# Reading the interface between a minibinder and a DUF2017 protein

Our binder covers a mostly helical surface of the DUF2017 domain-containing protein from Corynebacterium bovis, where hydrophobic patches alternate with charged and polar side chains beside a short stretch of loop.

Here is the target: MKPWTRKSGIMRGTRFQTVLEPLEREMLGDSAATISDHLMERVRTAPKDELSELTGMTPGHAEPPADPGLARLLPSFFREGDEEVEGEAALTRQLTETDIIREKLRNLRLIGDRLGPDGSVAVTLGPEEARVWLGAVNDVRNYHAAQLDRFREELGPDSEQVQAADNYLEWLGFHQDSLLTAMMGELP

And here is the starting minibinder, 65 residues long: MSKLDVSWKDYVEVQALGDFIAQRPKGSPLFEGLVKVVASGEIFKEIAELLPDLPEEIKEEIRNL

Nobody has measured binding here; every structure and outcome is a computed prediction. Each candidate is made from the running best. Mutations always belong to the binder, and the partners they touch belong to the target.

## D19P

We begin in the binder's first helix, where Asp19 forms a salt bridge with target Arg72 and hydrogen bonds with Asn138 and Asn142. Placed in the starting design, D19P shifts predicted binding very unfavorably. The candidate cannot be positioned reliably. Proline removes the carboxylate behind those interactions and probably distorts the helix too.

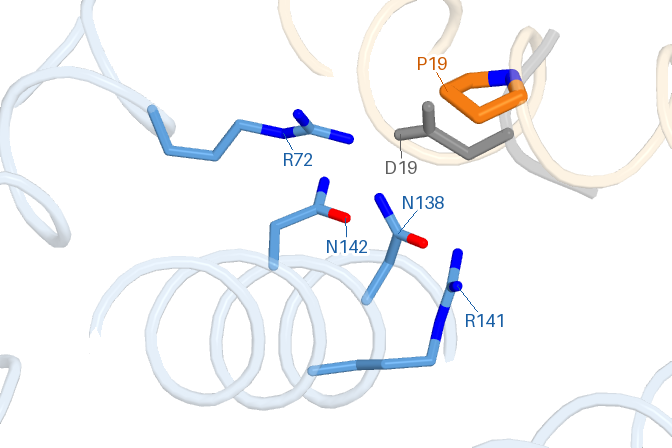
D19P beside target Arg72, Asn138 and Asn142, with the old side chain gray, the new one orange and target residues blue. Throughout, dashed lines are the polar contacts of just the one model drawn; the discussion ignores those that don't recur across predictions.

## V37I

Val37, in the second helix, just grazes target Met184. The V37I candidate is predicted to be the stronger binder, and it becomes the running best. Isoleucine touches Met184 just as lightly, so the contacts do not explain the gain.

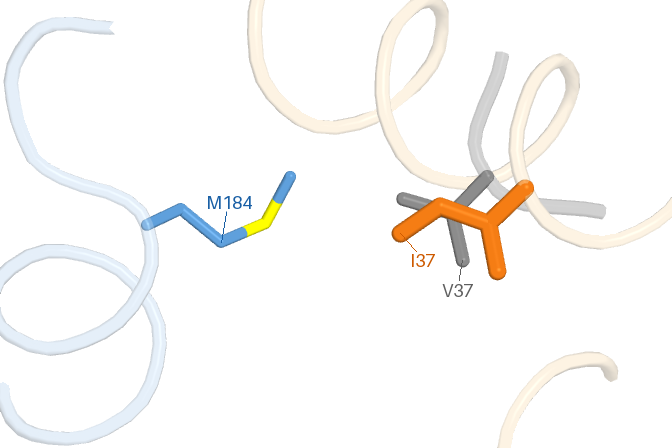
V37I near target Met184.

## L30Y

In the same helix, Leu30 rests against target Leu180 and Met184. Once L30Y is introduced, the modelled interaction weakens sharply. No dependable pose emerges, perhaps because this hydrophobic patch cannot accommodate a large ring with a polar tip.

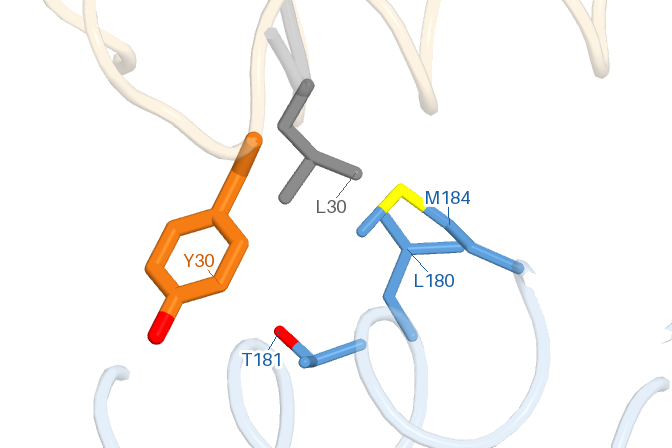
L30Y with target Leu180, Thr181 and Met184.

## K3L and V12K

Lys3, in the opening loop, has no lasting partner, while Val12 in the first helix leans on target Ile100. With K3L and V12K, the candidate behaves in the prediction as a badly compromised binder. Its placement is uncertain. A charge against Ile100 is a plausible culprit, but we cannot separate the two mutations.

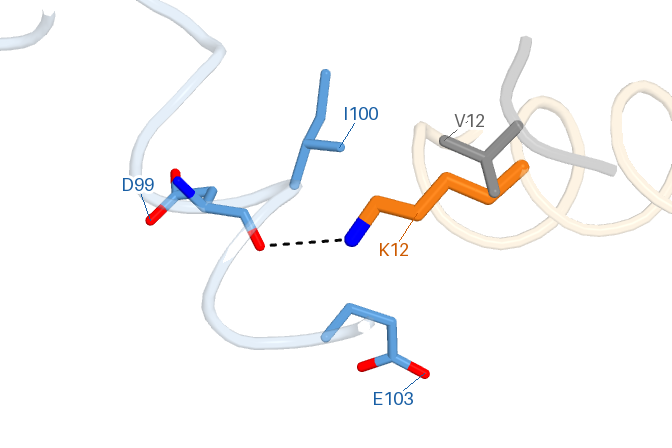
V12K with target Asp99, Ile100 and Glu103.

## L30F

Back to Leu30 and its partners, Leu180 and Met184. L30F is predicted to make the design bind far worse, again without a trustworthy pose. Phenylalanine lacks tyrosine's hydroxyl, so the ring itself looks like the shared problem.

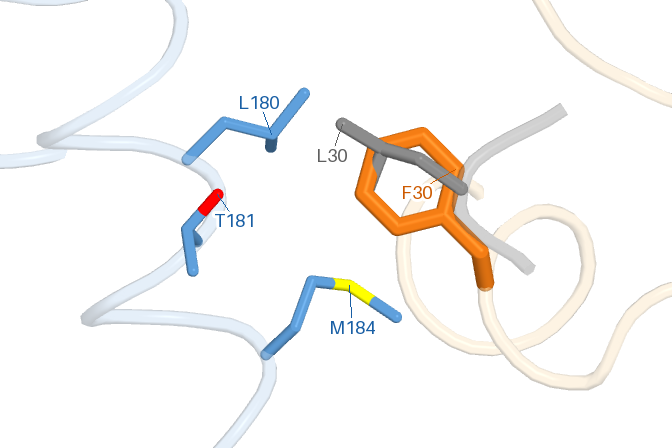
L30F with target Leu180, Thr181 and Met184.

## Y11F

Tyr11, in the first helix, lies against target Phe77. Set against the running best, Y11F is an equivalent predicted binder, and it is not kept. The ring still meets Phe77, and binder Gln23 picks up a hydrogen bond to target Gln176. The hydroxyl appears dispensable.

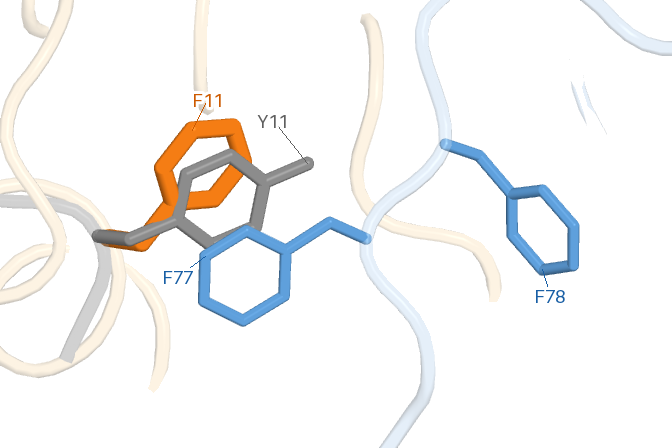
Y11F beside target Phe77 and Phe78.

## L50M

In the third helix, Leu50 contacts target Phe78. Placed in the running best, L50M leaves computed binding where it is, so leucine stays. Methionine reaches the same ring, suggesting that either hydrophobic side chain serves.

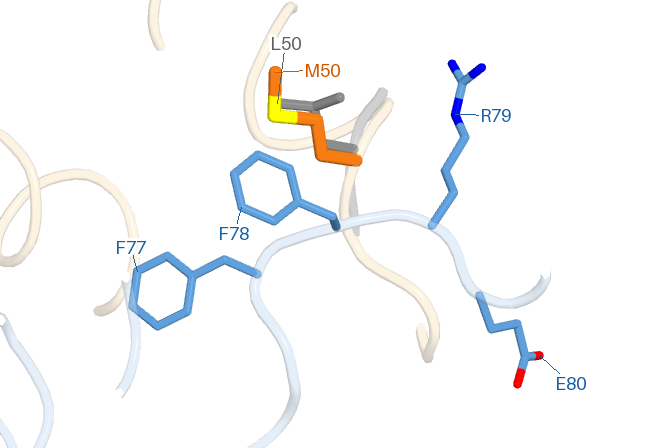
L50M near target Phe77, Phe78 and Arg79.

## Y11F and A16K

Now Y11F comes with A16K. Tyr11 sits on target Phe77, and Ala16, further along the helix, brushes Asn138. This candidate is the weaker binder in the prediction. Phe11 contacts target Pro75 and Phe77, while Lys16 only skims Gly135 and Asn138. Since Y11F alone is neutral, the lysine is probably responsible, bringing a long, charged side chain with no salt bridge to offset it.

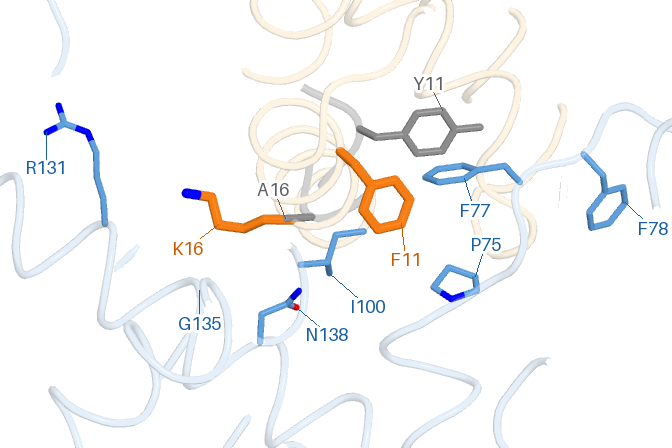
Y11F and A16K with target Pro75, Phe77, Gly135 and Asn138.

## W8A

Trp8, early in the first helix, spreads across target Thr96, Asp99, Ile100 and Glu103. Once W8A is introduced, the predicted interaction strengthens greatly, giving us a new running best.

Ala8 retains Asp99 and Ile100, and its neighbors rearrange. Binder Lys9 reaches target Glu103, Tyr11 reaches Ile100, and Val12 trades Ile100 for Glu103. For all its contacts, the bulky tryptophan may keep the helix from settling.

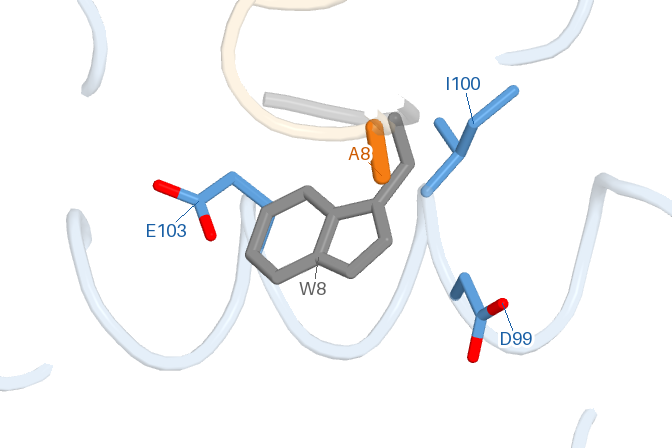
W8A near target Asp99, Ile100 and Glu103, with the old binder laid onto the new pose.

## L30V and L34N

Leu30 covers target Leu180 and Met184, and Leu34, a turn away, also meets Leu180. The candidate with L30V and L34N is modelled as a severely compromised binder. Val30 merely brushes target Thr181, Asn34 stays on Leu180, and binder Ala16 closes on target Asn138. Shortening one leucine and making the other polar likely erodes the hydrophobic contact, though their shares are unknown.

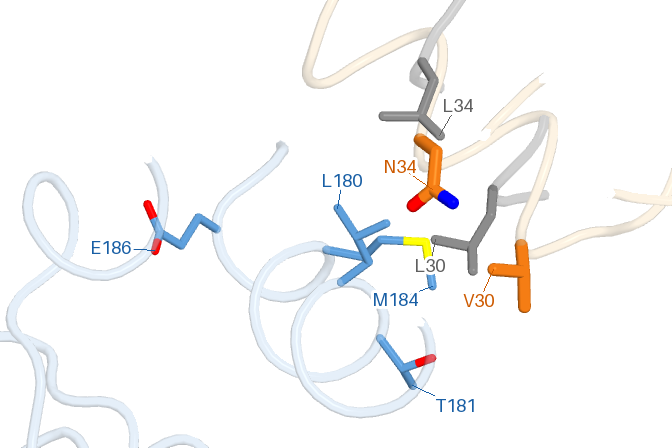
L30V and L34N with target Leu180, Thr181 and Met184.

## K9S

Lys9, in the first helix, lies along target Glu103 and forms a salt bridge with Glu128. K9S makes essentially no difference to predicted binding, so lysine stays. Serine loses the bridge and hardly reaches Glu103, which suggests that these contacts contribute little.

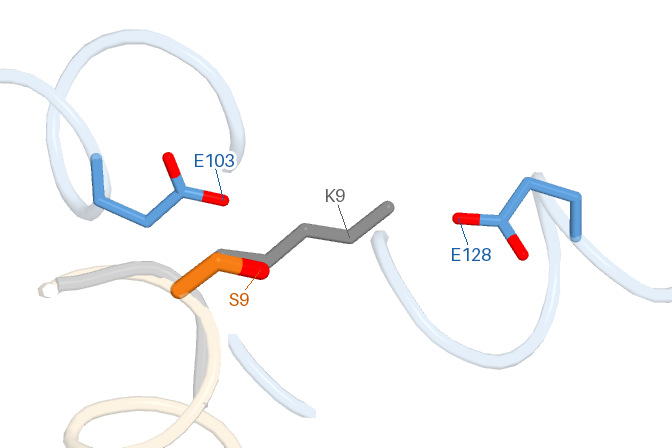
K9S with target Glu103 and Glu128.

## A8Y

Ala8 nestles against target Asp99 and Ile100. Set against the running best, A8Y is a far weaker predicted binder. Tyrosine contacts Thr96 and Ile100 and hydrogen-bonds to the backbone of Pro75, while binder Asp53 loses its packing against target Arg72. As with tryptophan, bulk here seems to cost more than its contacts repay.

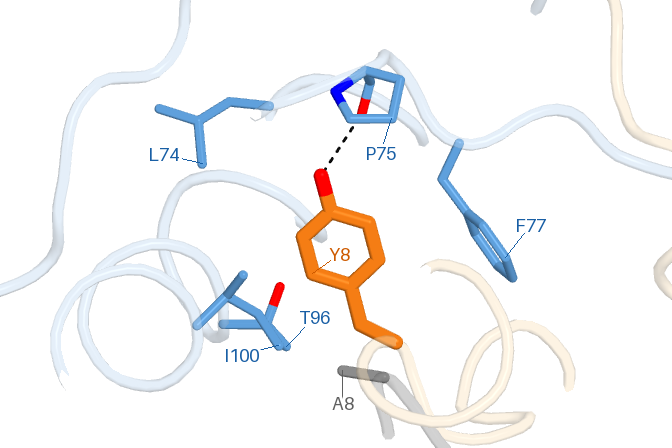
A8Y near target Pro75, Thr96 and Ile100, with the old binder laid onto the new pose.

## K9D

K9D reverses the charge of Lys9, the partner of target Glu103 and Glu128. In the running best, it leaves computed binding about where it is, and it is not carried forward. Aspartate touches Glu103 without the Glu128 bridge, and binder Lys3 gains contact with target Phe77 and Thr92. Charge at position 9 apparently matters little.

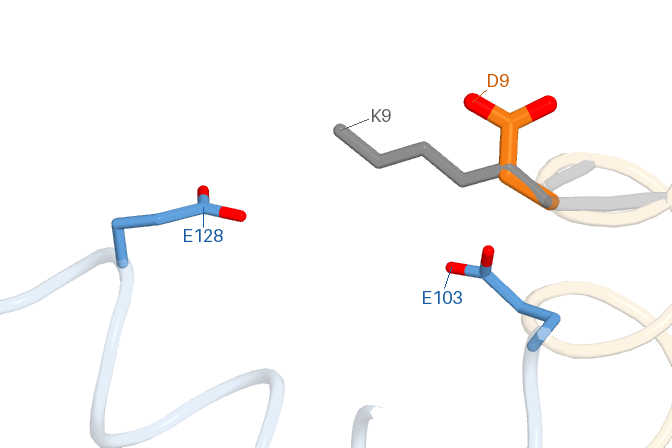
K9D with target Glu103 and Glu128.

## V12S and Q23D

Val12 now rests on target Glu103 and Lys104, while Gln23, at the end of the first helix, hydrogen-bonds to Arg141. The candidate with V12S and Q23D is predicted to be the weaker binder. Ser12 only grazes Ile100, Glu103 and Lys104; Asp23 forms a salt bridge with Arg141; and binder Leu50 meets target Phe77. Lost packing may outweigh the new bridge, but neither mutation is tested alone.

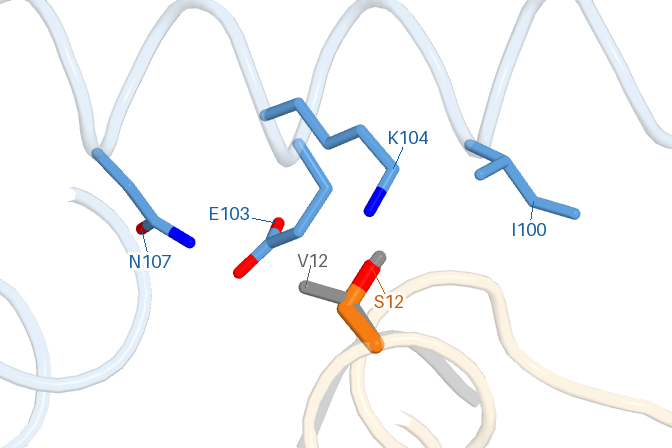
V12S with target Ile100, Glu103 and Lys104.

## K3I and F20M

Lys3 lightly touches target Glu88, and Phe20, in the first helix, sits among Leu134, Asn138, Gln176 and Leu180. Together, K3I and F20M are predicted to make the design bind better, and both enter the running best.

Ile3 lies against target Phe77 and Thr92, and Met20 keeps Leu134, Gln176 and Leu180. Binder Leu4, Val12 and Ala16 gain target Leu95, Ile100 and Asn138, respectively, while binder Pro52 leaves target Pro75 and binder Asp53 loses its packing and salt bridge with Arg72. A hydrophobic anchor for the loop could help, as could a more flexible side chain at 20; we cannot divide the credit.

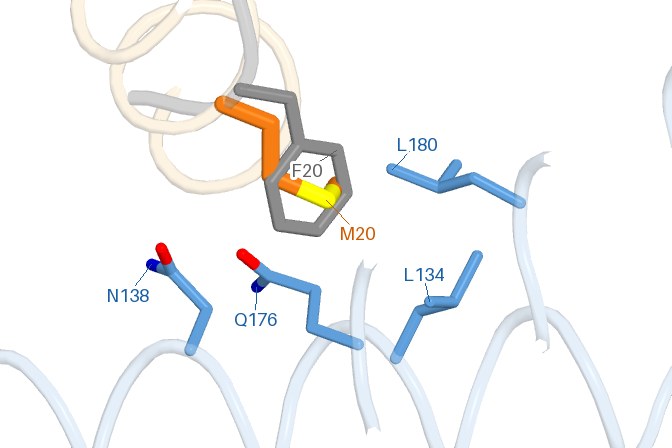
F20M among target Leu134, Asn138, Gln176 and Leu180.

## Q23K and L34F

Gln23 hydrogen-bonds to target Arg141 and Asn142, and Leu34 contacts Leu180 and Met184. With Q23K and L34F, the candidate behaves as a much poorer binder in the prediction. Lys23 keeps the Asn142 bond but brings positive charge near Arg72 and Arg141, and Phe34 holds only Leu180. Binder Asp19 also loses packing against target Asn138, and binder Arg24 its hydrogen bond to Gln176. Repulsion and an ill-fitting ring may both contribute.

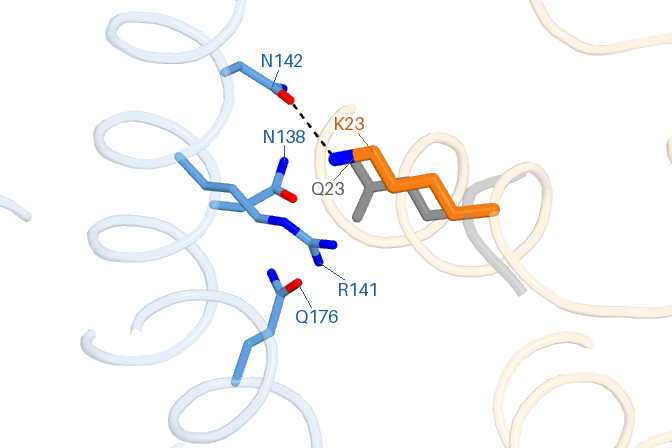
Q23K with target Asn138, Arg141, Asn142 and Gln176.

## L4Y and G33V

Leu4, in the opening loop, contacts target Thr92 and Leu95, while Gly33 in the second helix scarcely reaches Met184. L4Y with G33V is predicted to make the design bind worse. Yet Tyr4 adds target Thr96 and a hydrogen bond to Thr92, and Val33 presses against Met184 and Leu187. Elsewhere, binder Arg24 loses its bond to target Gln176, and binder Pro52 leaves Phe77. Extra bulk at either site may nudge the binder out of position.

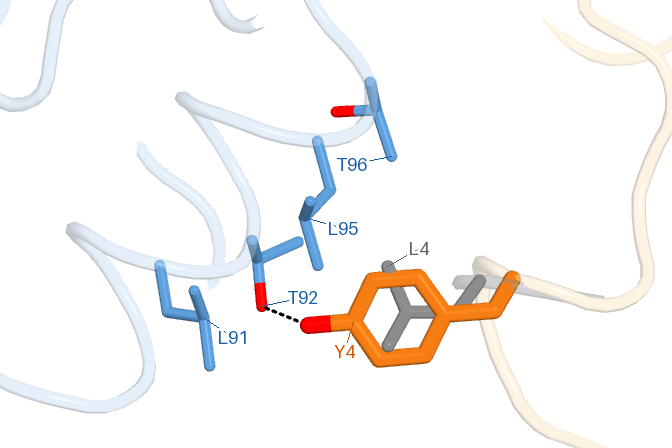
L4Y with target Thr92, Leu95 and Thr96.

## What this target wants

The overall best carries K3I, W8A, F20M and V37I. It is predicted to bind far better than the start, with a confidently modelled interface.

Its sequence is: MSILDVSAKDYVEVQALGDMIAQRPKGSPLFEGLVKIVASGEIFKEIAELLPDLPEEIKEEIRNL

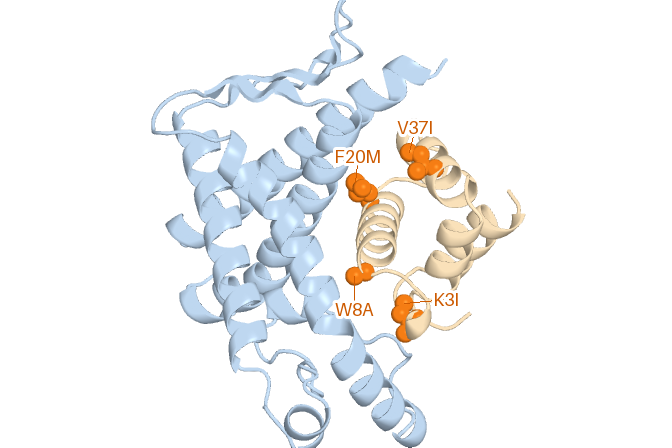
The whole final complex, with the target pale blue, the binder pale orange and side chains that differ from the start as orange spheres.

The binder's first helix carries much of the interface. There the predictions favor a small residue at 8, an aromatic ring at 11, valine at 12 and alanine at 16. They favor Asp19 facing target Arg72, Asn138 and Asn142, with hydrophobic Met20 and neutral Gln23 nearby, and the best design retains the salt bridge from binder Arg24 to target Asp177.

On either side, they favor aliphatic side chains: binder Ile3 and Leu4 around target Thr92, and binder Leu30 and Leu34 over target Leu180 and Met184, with isoleucine at 37. The preferences at 3, 4, 12, 20, 23 and 34 rest on paired mutations, so hold them more loosely. Positions 9 and 50 tolerate the substitutions tried.

The predictions argue against large rings at 8 or 30, proline at 19 and, more tentatively, lysine at 12, 16 or 23. On this surface, they favor a side chain that fits over one that simply touches more.